The target is the small ribosomal subunit protein bS16 from Acidobacteriota, a component of the bacterial ribosome, and the binder is a 126-residue nanobody. The binding site is formed mainly by β-strands of the target, with some adjoining loop residues. All structures and effects on binding described here are computed, not measured.

Target sequence: MLAIRLARQGTSKKPFYRVLLLEKSSARNGRSLEILGTYNPVPNPALIDLNVERIEYWRSHGAQVSDTVANLLRRVKERATAAPAA

Starting nanobody: QVQLVESGGGLVQAGGSLRLSCAVSGRTDDTPIYGWFRQAPGKEREFVAGIFVHSGKTYVADSAKGRFTISRDNAKNSVYLQMDSLKPEDTALYYCAASLSFVPLEDLSTSDIDYWGQGTQVTVSS

Co-folded model of the target and the binder:
């Protein structure tokens, strides 16, 4: 079973998260198959870089998207439709 | 651990165009940001353009906005800078850059860069 979730990365001075595609086998090894994005909650607004097309592809093929990643997807889509006036 | 090799620099007349290439090799999976910086004689190295690797979102410095375009080819592990409508003030040594940090592109500075290329010279004659 495939899952998409966050994993912490970076240094203690510059922490951030990766959005990872993982395979959950019966052995539960959880190895990363693909990196689908990055997330830094420290800036305001939080910095989000997602491969939305690729995430939606895996979700449509049965990958389970964590609640946290689903929230990031929603926030990215909201930012795209709320672009400020020039 | 990340190697960056620039190419495509040269001499061009004002109003002309150049395309810079940056071949990226080594451990690239950990690199969320690539960019281009430049350094003119007697000046500090300054940001030109940056790109996020997953969405392809870009930011171009005001001095180059509308004239320069950064892009990335994931299959070739290459980053490009298309420079159009070149001006004599664009004359500089251009550096490919990689950051292991994930910060806003509009705030990207030399202190955020972990790997630099050796640079490629761009000279724009009047």
């Amino acid at each position: 079973m495939l899952a998409i979730r966050l994993a912490r990365q970076g240094t203690s001075k510059k922490p951030f998260y990766r959005v990872l595609l993982l395979e959950k086998s019966s052995a539960r090894n959880g190895r990363s198959l693909e990196i689908l994005g990055t997330y830094n909650p420290v800036p305001n607004p939080a910095l989000i870089d997602l491969n939305v097309e690729r995430i939606e592809y895996w979700r449509s093929h049965g990958a389970q998207v964590s609640d946290t990643v689903a929230n990031l997807l929603r926030r990215v889509k909201e930012r795209a439709t709320a672009a400020p006036a020039a | 651990q990340v190697q960056l090799v620039e190419s495509g620099g040269g001499l061009v007349q004002a109003g002309g165009s150049l395309r810079l290439s940056c071949a990226v090799s080594g451990r690239t999976d950990d690199t969320p940001i690539y960019g281009w910086f430049r350094q003119a004689p007697g000046k500090e190295r300054e940001f030109v353009a940056g790109i996020f690797v997953h969405s392809g979102k870009t930011y171009v410095a005001d001095s180059a906005k509308g004239r320069f375009t950064i892009s990335r080819d994931n299959a070739k592990n290459s980053v490009y800078l298309q420079m159009d409508s070149l001006k004599p003030e664009d004359t500089a040594l251009y550096y490919c850059a990689a950051s292991l940090s994930f910060v806003p592109l509009e705030d990207l500075s030399t202190s955020d860069i972990d790997y630099w290329g050796q640079g490629t010279q761009v000279t724009v004659s009047s």

Residues are numbered sequentially along each chain, without an antibody numbering scheme. In the starting design, Asp30 of CDR1 forms a salt bridge with target Arg18. In CDR2, Phe52 lies against target Leu47 and Asp49, while His54 and Ser55 hydrogen-bond to Asp49. In CDR3, Phe102 covers a patch around target Thr38, Pro104 rests on Pro43 and Leu47, and Asp112 pairs with Lys14. Each round mutates the current lead, initially this design, and is compared with it.

## Round 1: V53N

Binder Val53, in CDR2, only grazes target Asp49. Bearing V53N, the nanobody is predicted to bind much less strongly, and the mutation is dropped. Asn53 makes the same marginal contact, so the contacts do not explain the loss. The β-branched, nonpolar valine may help to shape the loop.

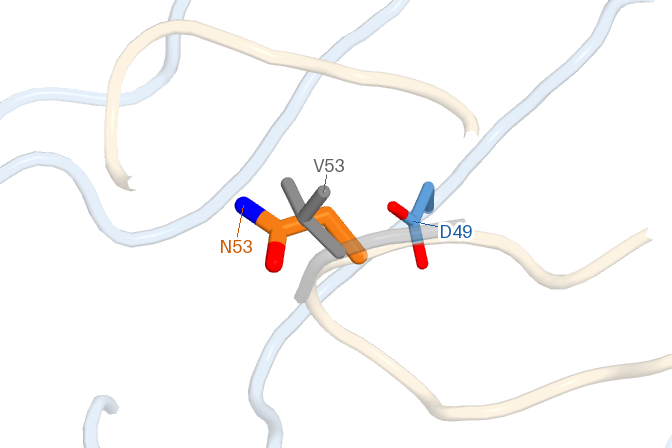
V53N beside target Asp49, with the old side chain in gray, the new one in orange and the target in blue. Only one of the repeated predictions is pictured each time, with dashes for its possible hydrogen bonds; the text follows the consensus of the predictions, so the two can differ.

## Round 2: F102S

Binder Phe102, in CDR3, contacts target Phe16, Thr38, Tyr39, Leu47, Ile48 and Asp49, and makes a backbone hydrogen bond to Asn40. The F102S variant is predicted to outperform the starting design and becomes the current lead. Ser102 keeps only the Phe16 contact and the bond to Asn40. A gain despite lost contacts suggests that the ring crowds this spot and that a small side chain lets the loops settle better.

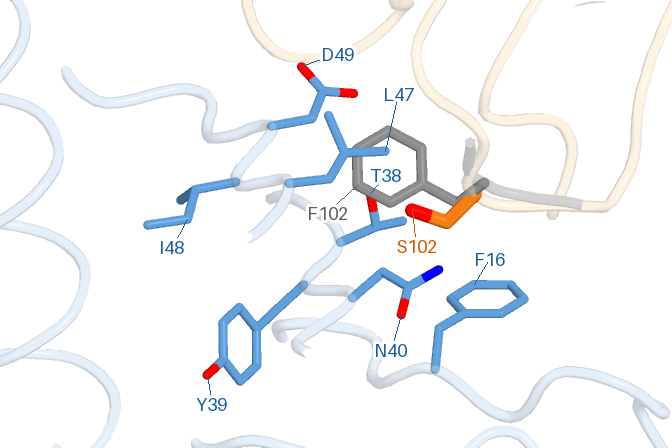
F102S with target Phe16, Thr38, Tyr39, Asn40, Leu47, Ile48 and Asp49.

## Round 3: L100Y

Leu100 of the binder's CDR3 brushes target Phe16. Once L100Y is in the sequence, the predicted affinity is lower, so leucine stays. Tyr100 comes no more firmly against Phe16, although binder Pro32 now meets target Thr38. The larger ring may nudge the neighbouring loops, but the contacts give no clear cause.

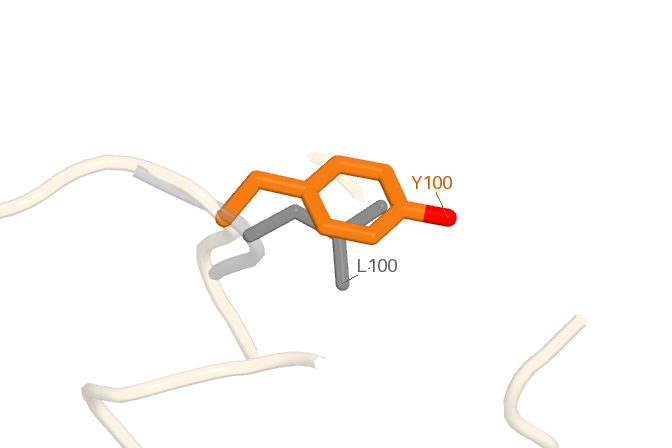
L100Y, with no target residue close enough to be drawn.

## Round 4: S55Y

Binder Ser55, in CDR2, hydrogen-bonds to target Asp49 through both backbone and side chain. The modelled interface after S55Y is plausibly far less stable, and the mutation is discarded. The variant cannot be placed reliably on the target. Tyrosine is probably too bulky for a position held so close to Asp49.

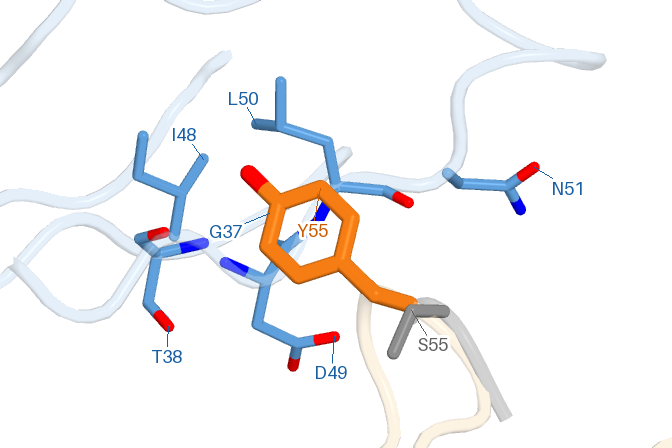
S55Y laid onto the earlier design's pose, with target Gly37, Thr38 and Ile48 to Asn51.

## Round 5: H54T

Binder His54, in CDR2, lies across target Ile35, Leu36, Gly37, Asp49, Leu50 and Asn51, with a backbone hydrogen bond to Asp49. With H54T, the binder is expected to bind much more weakly, and histidine is retained. No dependable binding mode emerges. A short, branched threonine presumably cannot span the surface that the flat ring covers.

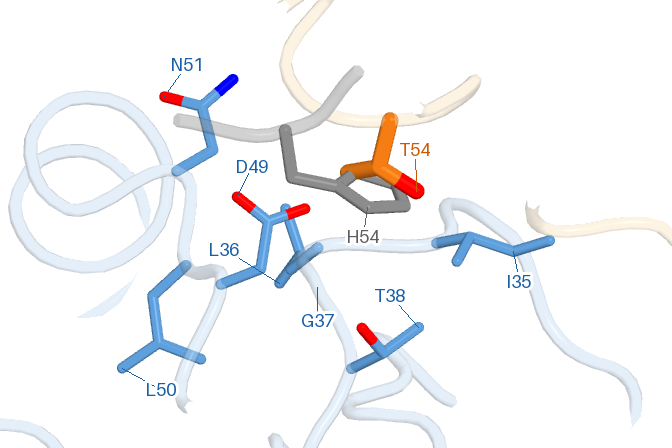
H54T with target Ile35 to Thr38 and Asp49 to Asn51.

## Round 6: S102G

Binder Ser102 touches target Phe16 and makes a backbone hydrogen bond to Asn40. S102G is predicted to underperform the current lead by a wide margin and is not kept. The position of the nanobody becomes uncertain. Glycine offers Phe16 no side chain and may loosen the backbone that bonds to Asn40, so the benefit of shrinking this residue seems to have a limit.

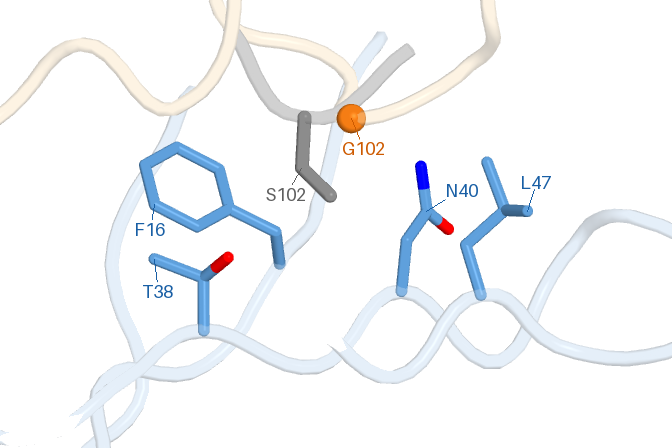
S102G with target Phe16, Thr38, Asn40 and Leu47.

## Round 7: H54Y

This round returns to binder His54, which bridges the target's Ile35–Gly37 and Asp49–Asn51 stretches. With H54Y in place, the computed affinity is higher, and the variant becomes the current lead. Tyr54 preserves that packing and also reaches Thr38, though the backbone hydrogen bond to Asp49 is no longer seen. Glycine leaves room on a strand's surface, and the larger ring probably fills the space over target Gly37 more completely.

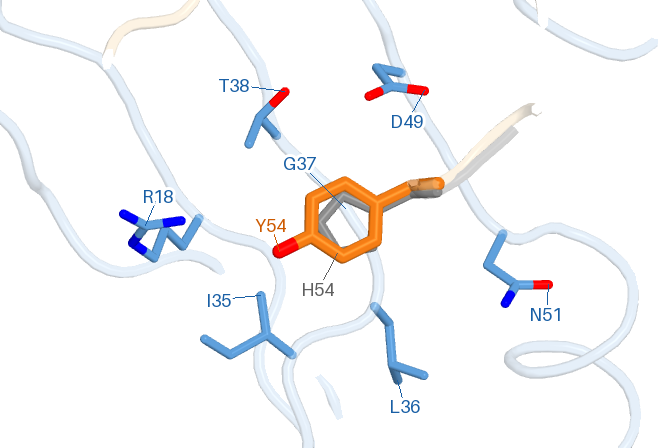
H54Y with target Arg18, Ile35 to Thr38, Asp49 and Asn51.

## Round 8: Y54M

Binder Tyr54 covers target Ile35 to Thr38 and Asp49 to Asn51. After Y54M, the modelled interface is plausibly much less stable, so tyrosine stays. Met54 makes the backbone hydrogen bond to Asp49 but loses Thr38, Leu50 and Asn51. Hydrophobicity alone appears insufficient, as a narrow, flexible chain covers less than a rigid ring.

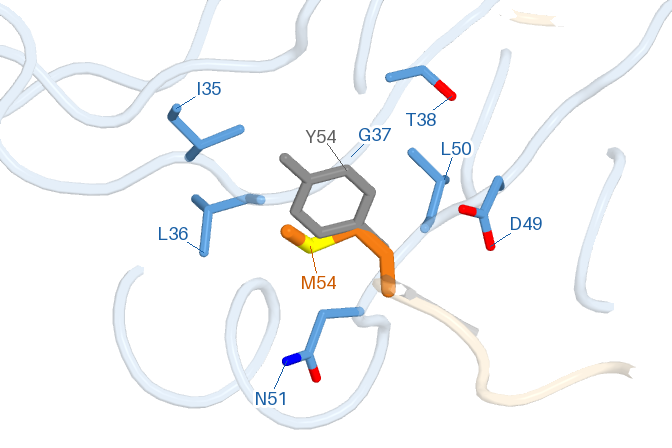
Y54M with target Ile35 to Thr38 and Asp49 to Asn51.

## Round 9: P32T

Binder Pro32, in CDR1, makes only glancing contact with target Thr38 and Asp49. Carrying P32T, the nanobody is predicted to bind more strongly, and this variant takes over as the current lead. Thr32 sits against target Phe16, and binder Tyr54 gains the backbone hydrogen bond to Asp49. Removing proline's backbone constraint may let CDR1 reach Phe16 while CDR2 seats more closely.

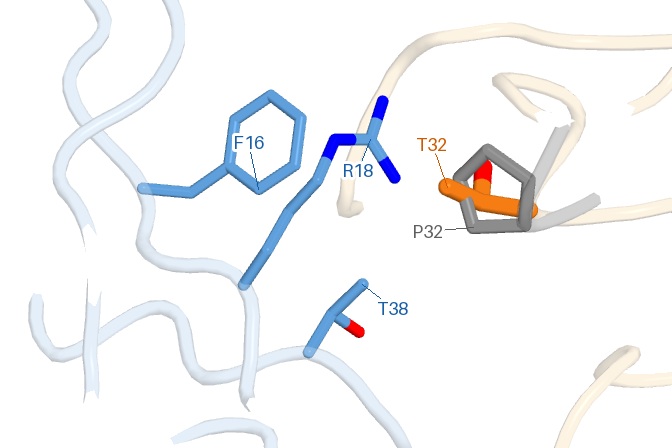
P32T with target Phe16, Arg18 and Thr38.

## Round 10: S101E

Binder Ser101, in CDR3, has no persistent contact with the target. S101E is predicted roughly to match the current lead and is not adopted. Glu101 skims target Lys14 and Phe16 without forming a salt bridge. An opposite charge that is merely near a lysine seems to add little.

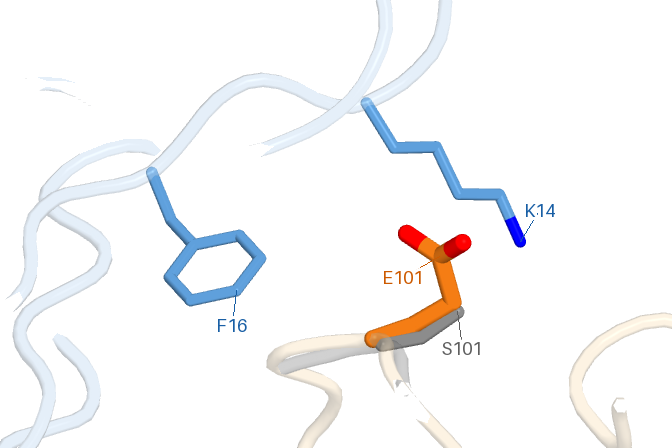
S101E with target Lys14 and Phe16.

## Round 11: D114T

Binder Asp114, late in CDR3, makes no lasting contact with the target. Once D114T is introduced, the expected affinity is essentially unchanged, and the current lead stands. Thr114 also stays clear of the target, which probably explains why losing the charge matters so little.

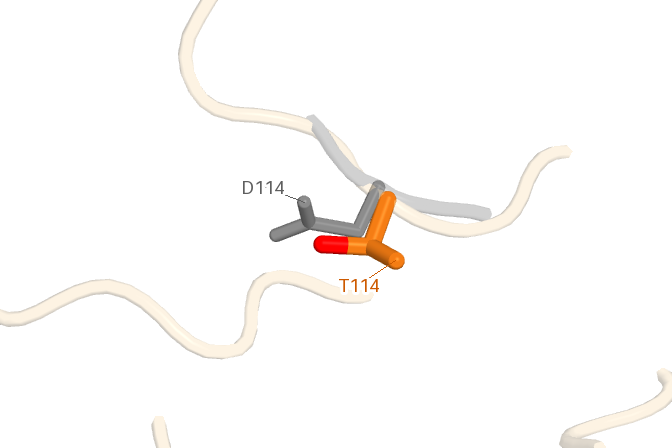
D114T, with no target residue near enough to be shown.

## Round 12: S55G

Binder Ser55 engages target Asp49 through its backbone and its hydroxyl group. The modelled interface after S55G is plausibly about as stable as before, and serine is kept. Gly55 retains only the backbone hydrogen bond. The hydroxyl thus looks dispensable and, given the result with tyrosine, small size seems more important.

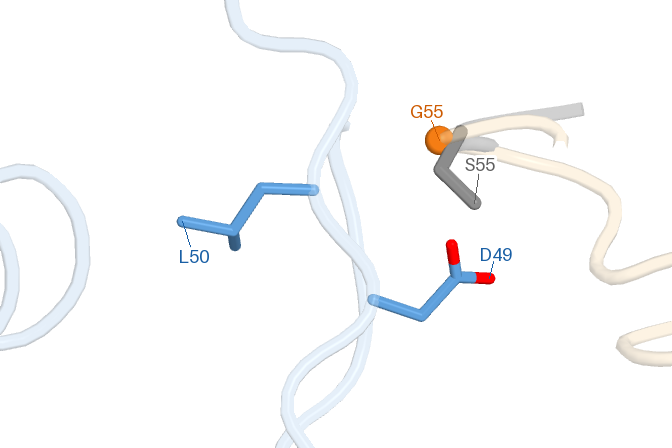
S55G with target Asp49 and Leu50.

## Round 13: Y54F

Binder Tyr54 spans target Ile35 to Thr38 and Asp49 to Asn51, now with the backbone hydrogen bond to Asp49. Bearing Y54F, the binder is predicted to bind with about the same strength, and the current lead is unchanged. Phe54 reproduces all these contacts, which points to the ring, and not the hydroxyl, as the useful part of tyrosine.

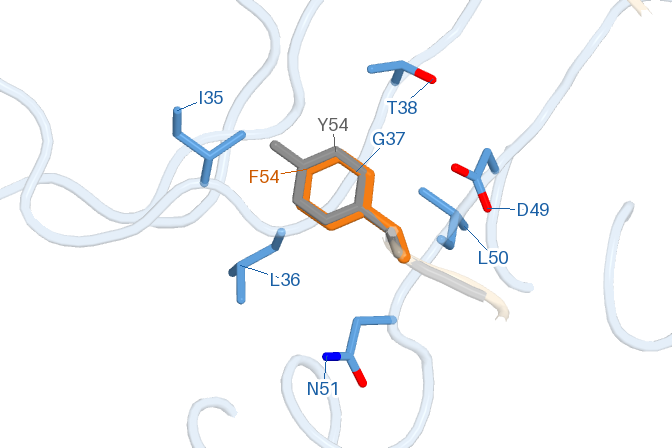
Y54F with target Ile35 to Thr38 and Asp49 to Asn51.

## Round 14: S102M

Binder Ser102 rests against target Phe16 and Asn40, with its backbone hydrogen bond to the latter. S102M is predicted to fall short of the current lead and is set aside. Met102 keeps these contacts and adds Thr38, Leu47 and Asp49. Elsewhere, binder Val53 gains a backbone hydrogen bond to target Asp49 and binder Pro104 meets Leu47, while binder Asp30 stops packing against Arg18. As with phenylalanine, more contacts accompany a poorer result, perhaps because bulk here shifts how the whole nanobody sits.

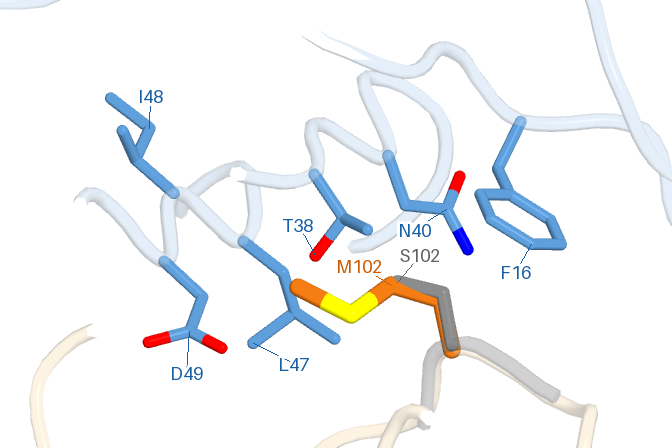
S102M with target Phe16, Thr38, Asn40 and Leu47 to Asp49.

## Round 15: D29S

Binder Asp29, in CDR1, lightly touches target Arg18 and Ile35. With D29S in the sequence, the predicted affinity is about the same, and the mutation is not carried forward. Ser29 keeps only the faint contact with Ile35. The charge at this position apparently matters little, since it is binder Asp30 that pairs with Arg18.

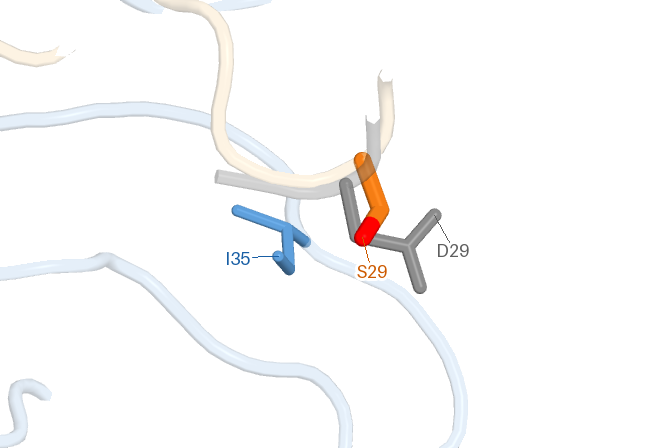
D29S beside target Ile35.

## Round 16: D29Y

The same binder Asp29, at the fringe of target Arg18 and Ile35, now gives way to an aromatic residue. After D29Y, the modelled interface is plausibly as stable as before, and aspartate remains. Tyr29 merely grazes Ile35, and binder Asp30 loses its packing against Arg18 at no evident cost. Tolerance of both serine and tyrosine suggests a largely exposed position.

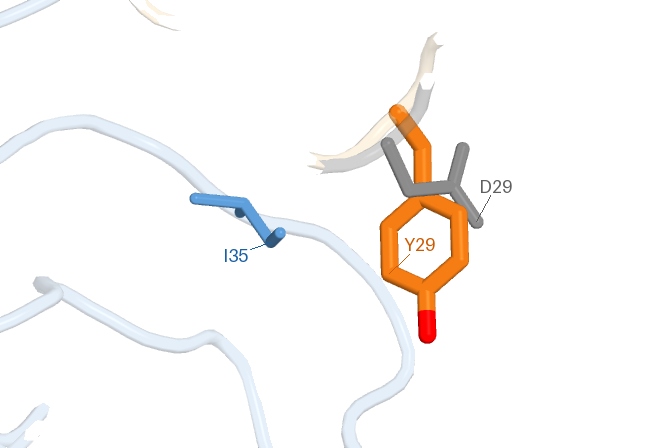
D29Y beside target Ile35.

## Round 17: S55D

Binder Ser55, hydrogen-bonded to target Asp49, is replaced by an acidic residue. The S55D binder is predicted to bind far less strongly and is dropped. No reliable arrangement of the complex is found. A carboxylate here would lie next to that of Asp49, making charge repulsion a likely cause.

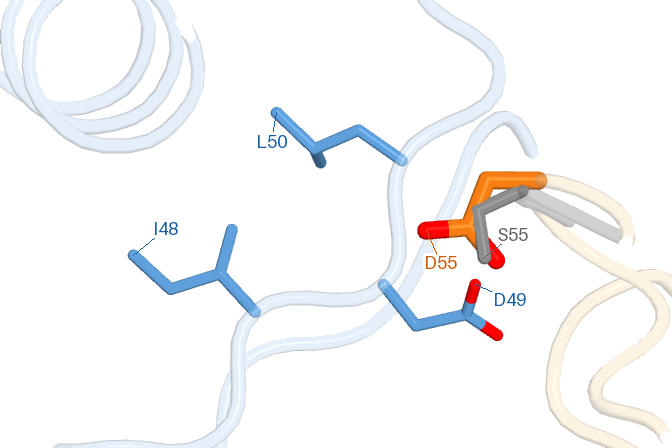
S55D laid onto the earlier design's pose, with target Ile48, Asp49 and Leu50.

## Round 18: Y54S

Binder Tyr54 lays its ring over the target strands around Gly37 and Asp49. Y54S is predicted to trail the current lead badly and is not retained. As with threonine, the nanobody finds no well-defined placement. Serine could in principle still make the backbone hydrogen bond to Asp49, so the missing ring is the probable cause.

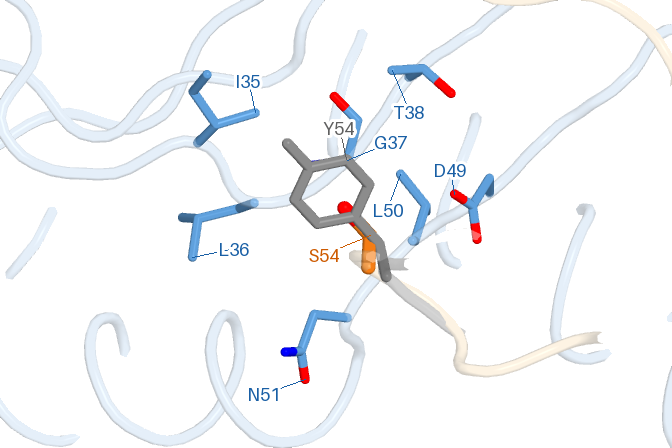
Y54S with target Ile35 to Thr38 and Asp49 to Asn51.

## Round 19: Y54P

Binder Tyr54 supplies both packing around target Gly37 and a backbone hydrogen bond to Asp49. Once Y54P is made, the computed affinity is much lower, and tyrosine stays. The nanobody adopts a different pose, in which Pro54 only brushes target Asn71. Proline has neither an aromatic ring nor a backbone NH, and it may also distort CDR2.

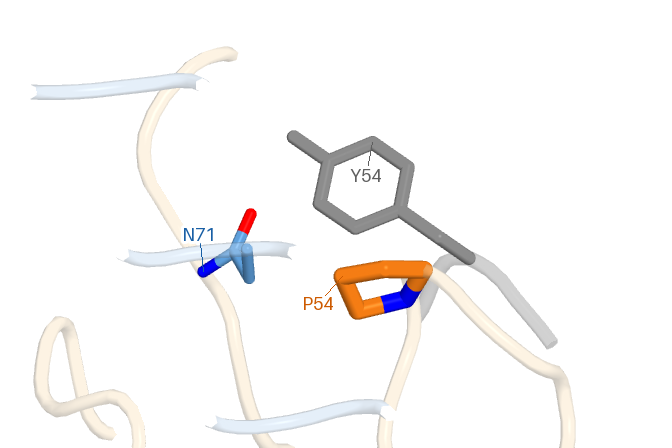
Y54P near target Asn71, with the old binder laid onto the new pose.

## Final design

The best design is the lead from round 9, carrying P32T+H54Y+F102S. It is predicted to bind far better than the starting nanobody, and its interface is modelled with confidence.

Final sequence: QVQLVESGGGLVQAGGSLRLSCAVSGRTDDTTIYGWFRQAPGKEREFVAGIFVYSGKTYVADSAKGRFTISRDNAKNSVYLQMDSLKPEDTALYYCAASLSSVPLEDLSTSDIDYWGQGTQVTVSS

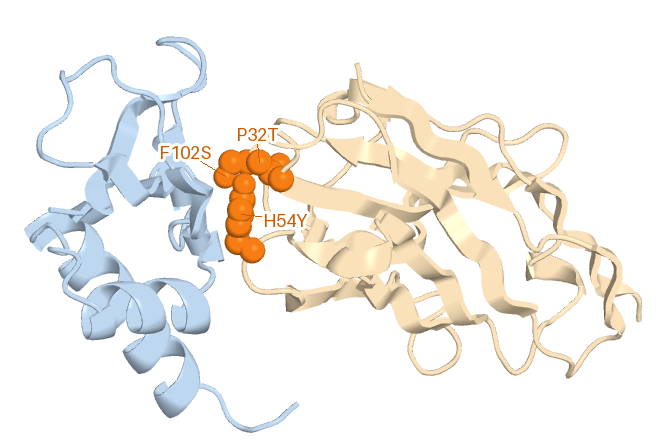
The final complex, with the target in pale blue, the binder in pale orange and the side chains that differ from the start as orange spheres.

## What the target wants from a binder

The predictions favor an aromatic ring at binder position 54, covering target Ile35 to Thr38 and Asp49 to Asn51. Tyrosine and phenylalanine serve about equally, histidine less well, and methionine, threonine, serine and proline poorly. Position 55 is best kept small and uncharged, as serine or glycine, with its backbone bonded to target Asp49; tyrosine and aspartate are strongly disfavored. Valine at 53 is much preferred to asparagine despite its slight contact.

At binder position 102, the predictions favor serine, which touches target Phe16 and makes a backbone hydrogen bond to Asn40. Glycine appears too small or flexible, and phenylalanine and methionine too large. Threonine at 32, also against Phe16, is preferred to proline, and leucine at 100 to tyrosine.

Binder Asp30 on target Arg18, Phe52 on Leu47 and Asp49, and Pro104 on Pro43 complete the modelled interface, although none was varied. The mutations tried at 29, 101 and 114 make little predicted difference. Overall, the predictions favor a broad ring at 54 with compact residues at 55 and 102, and they argue against adding bulk simply to gain contacts or placing an acid beside target Asp49.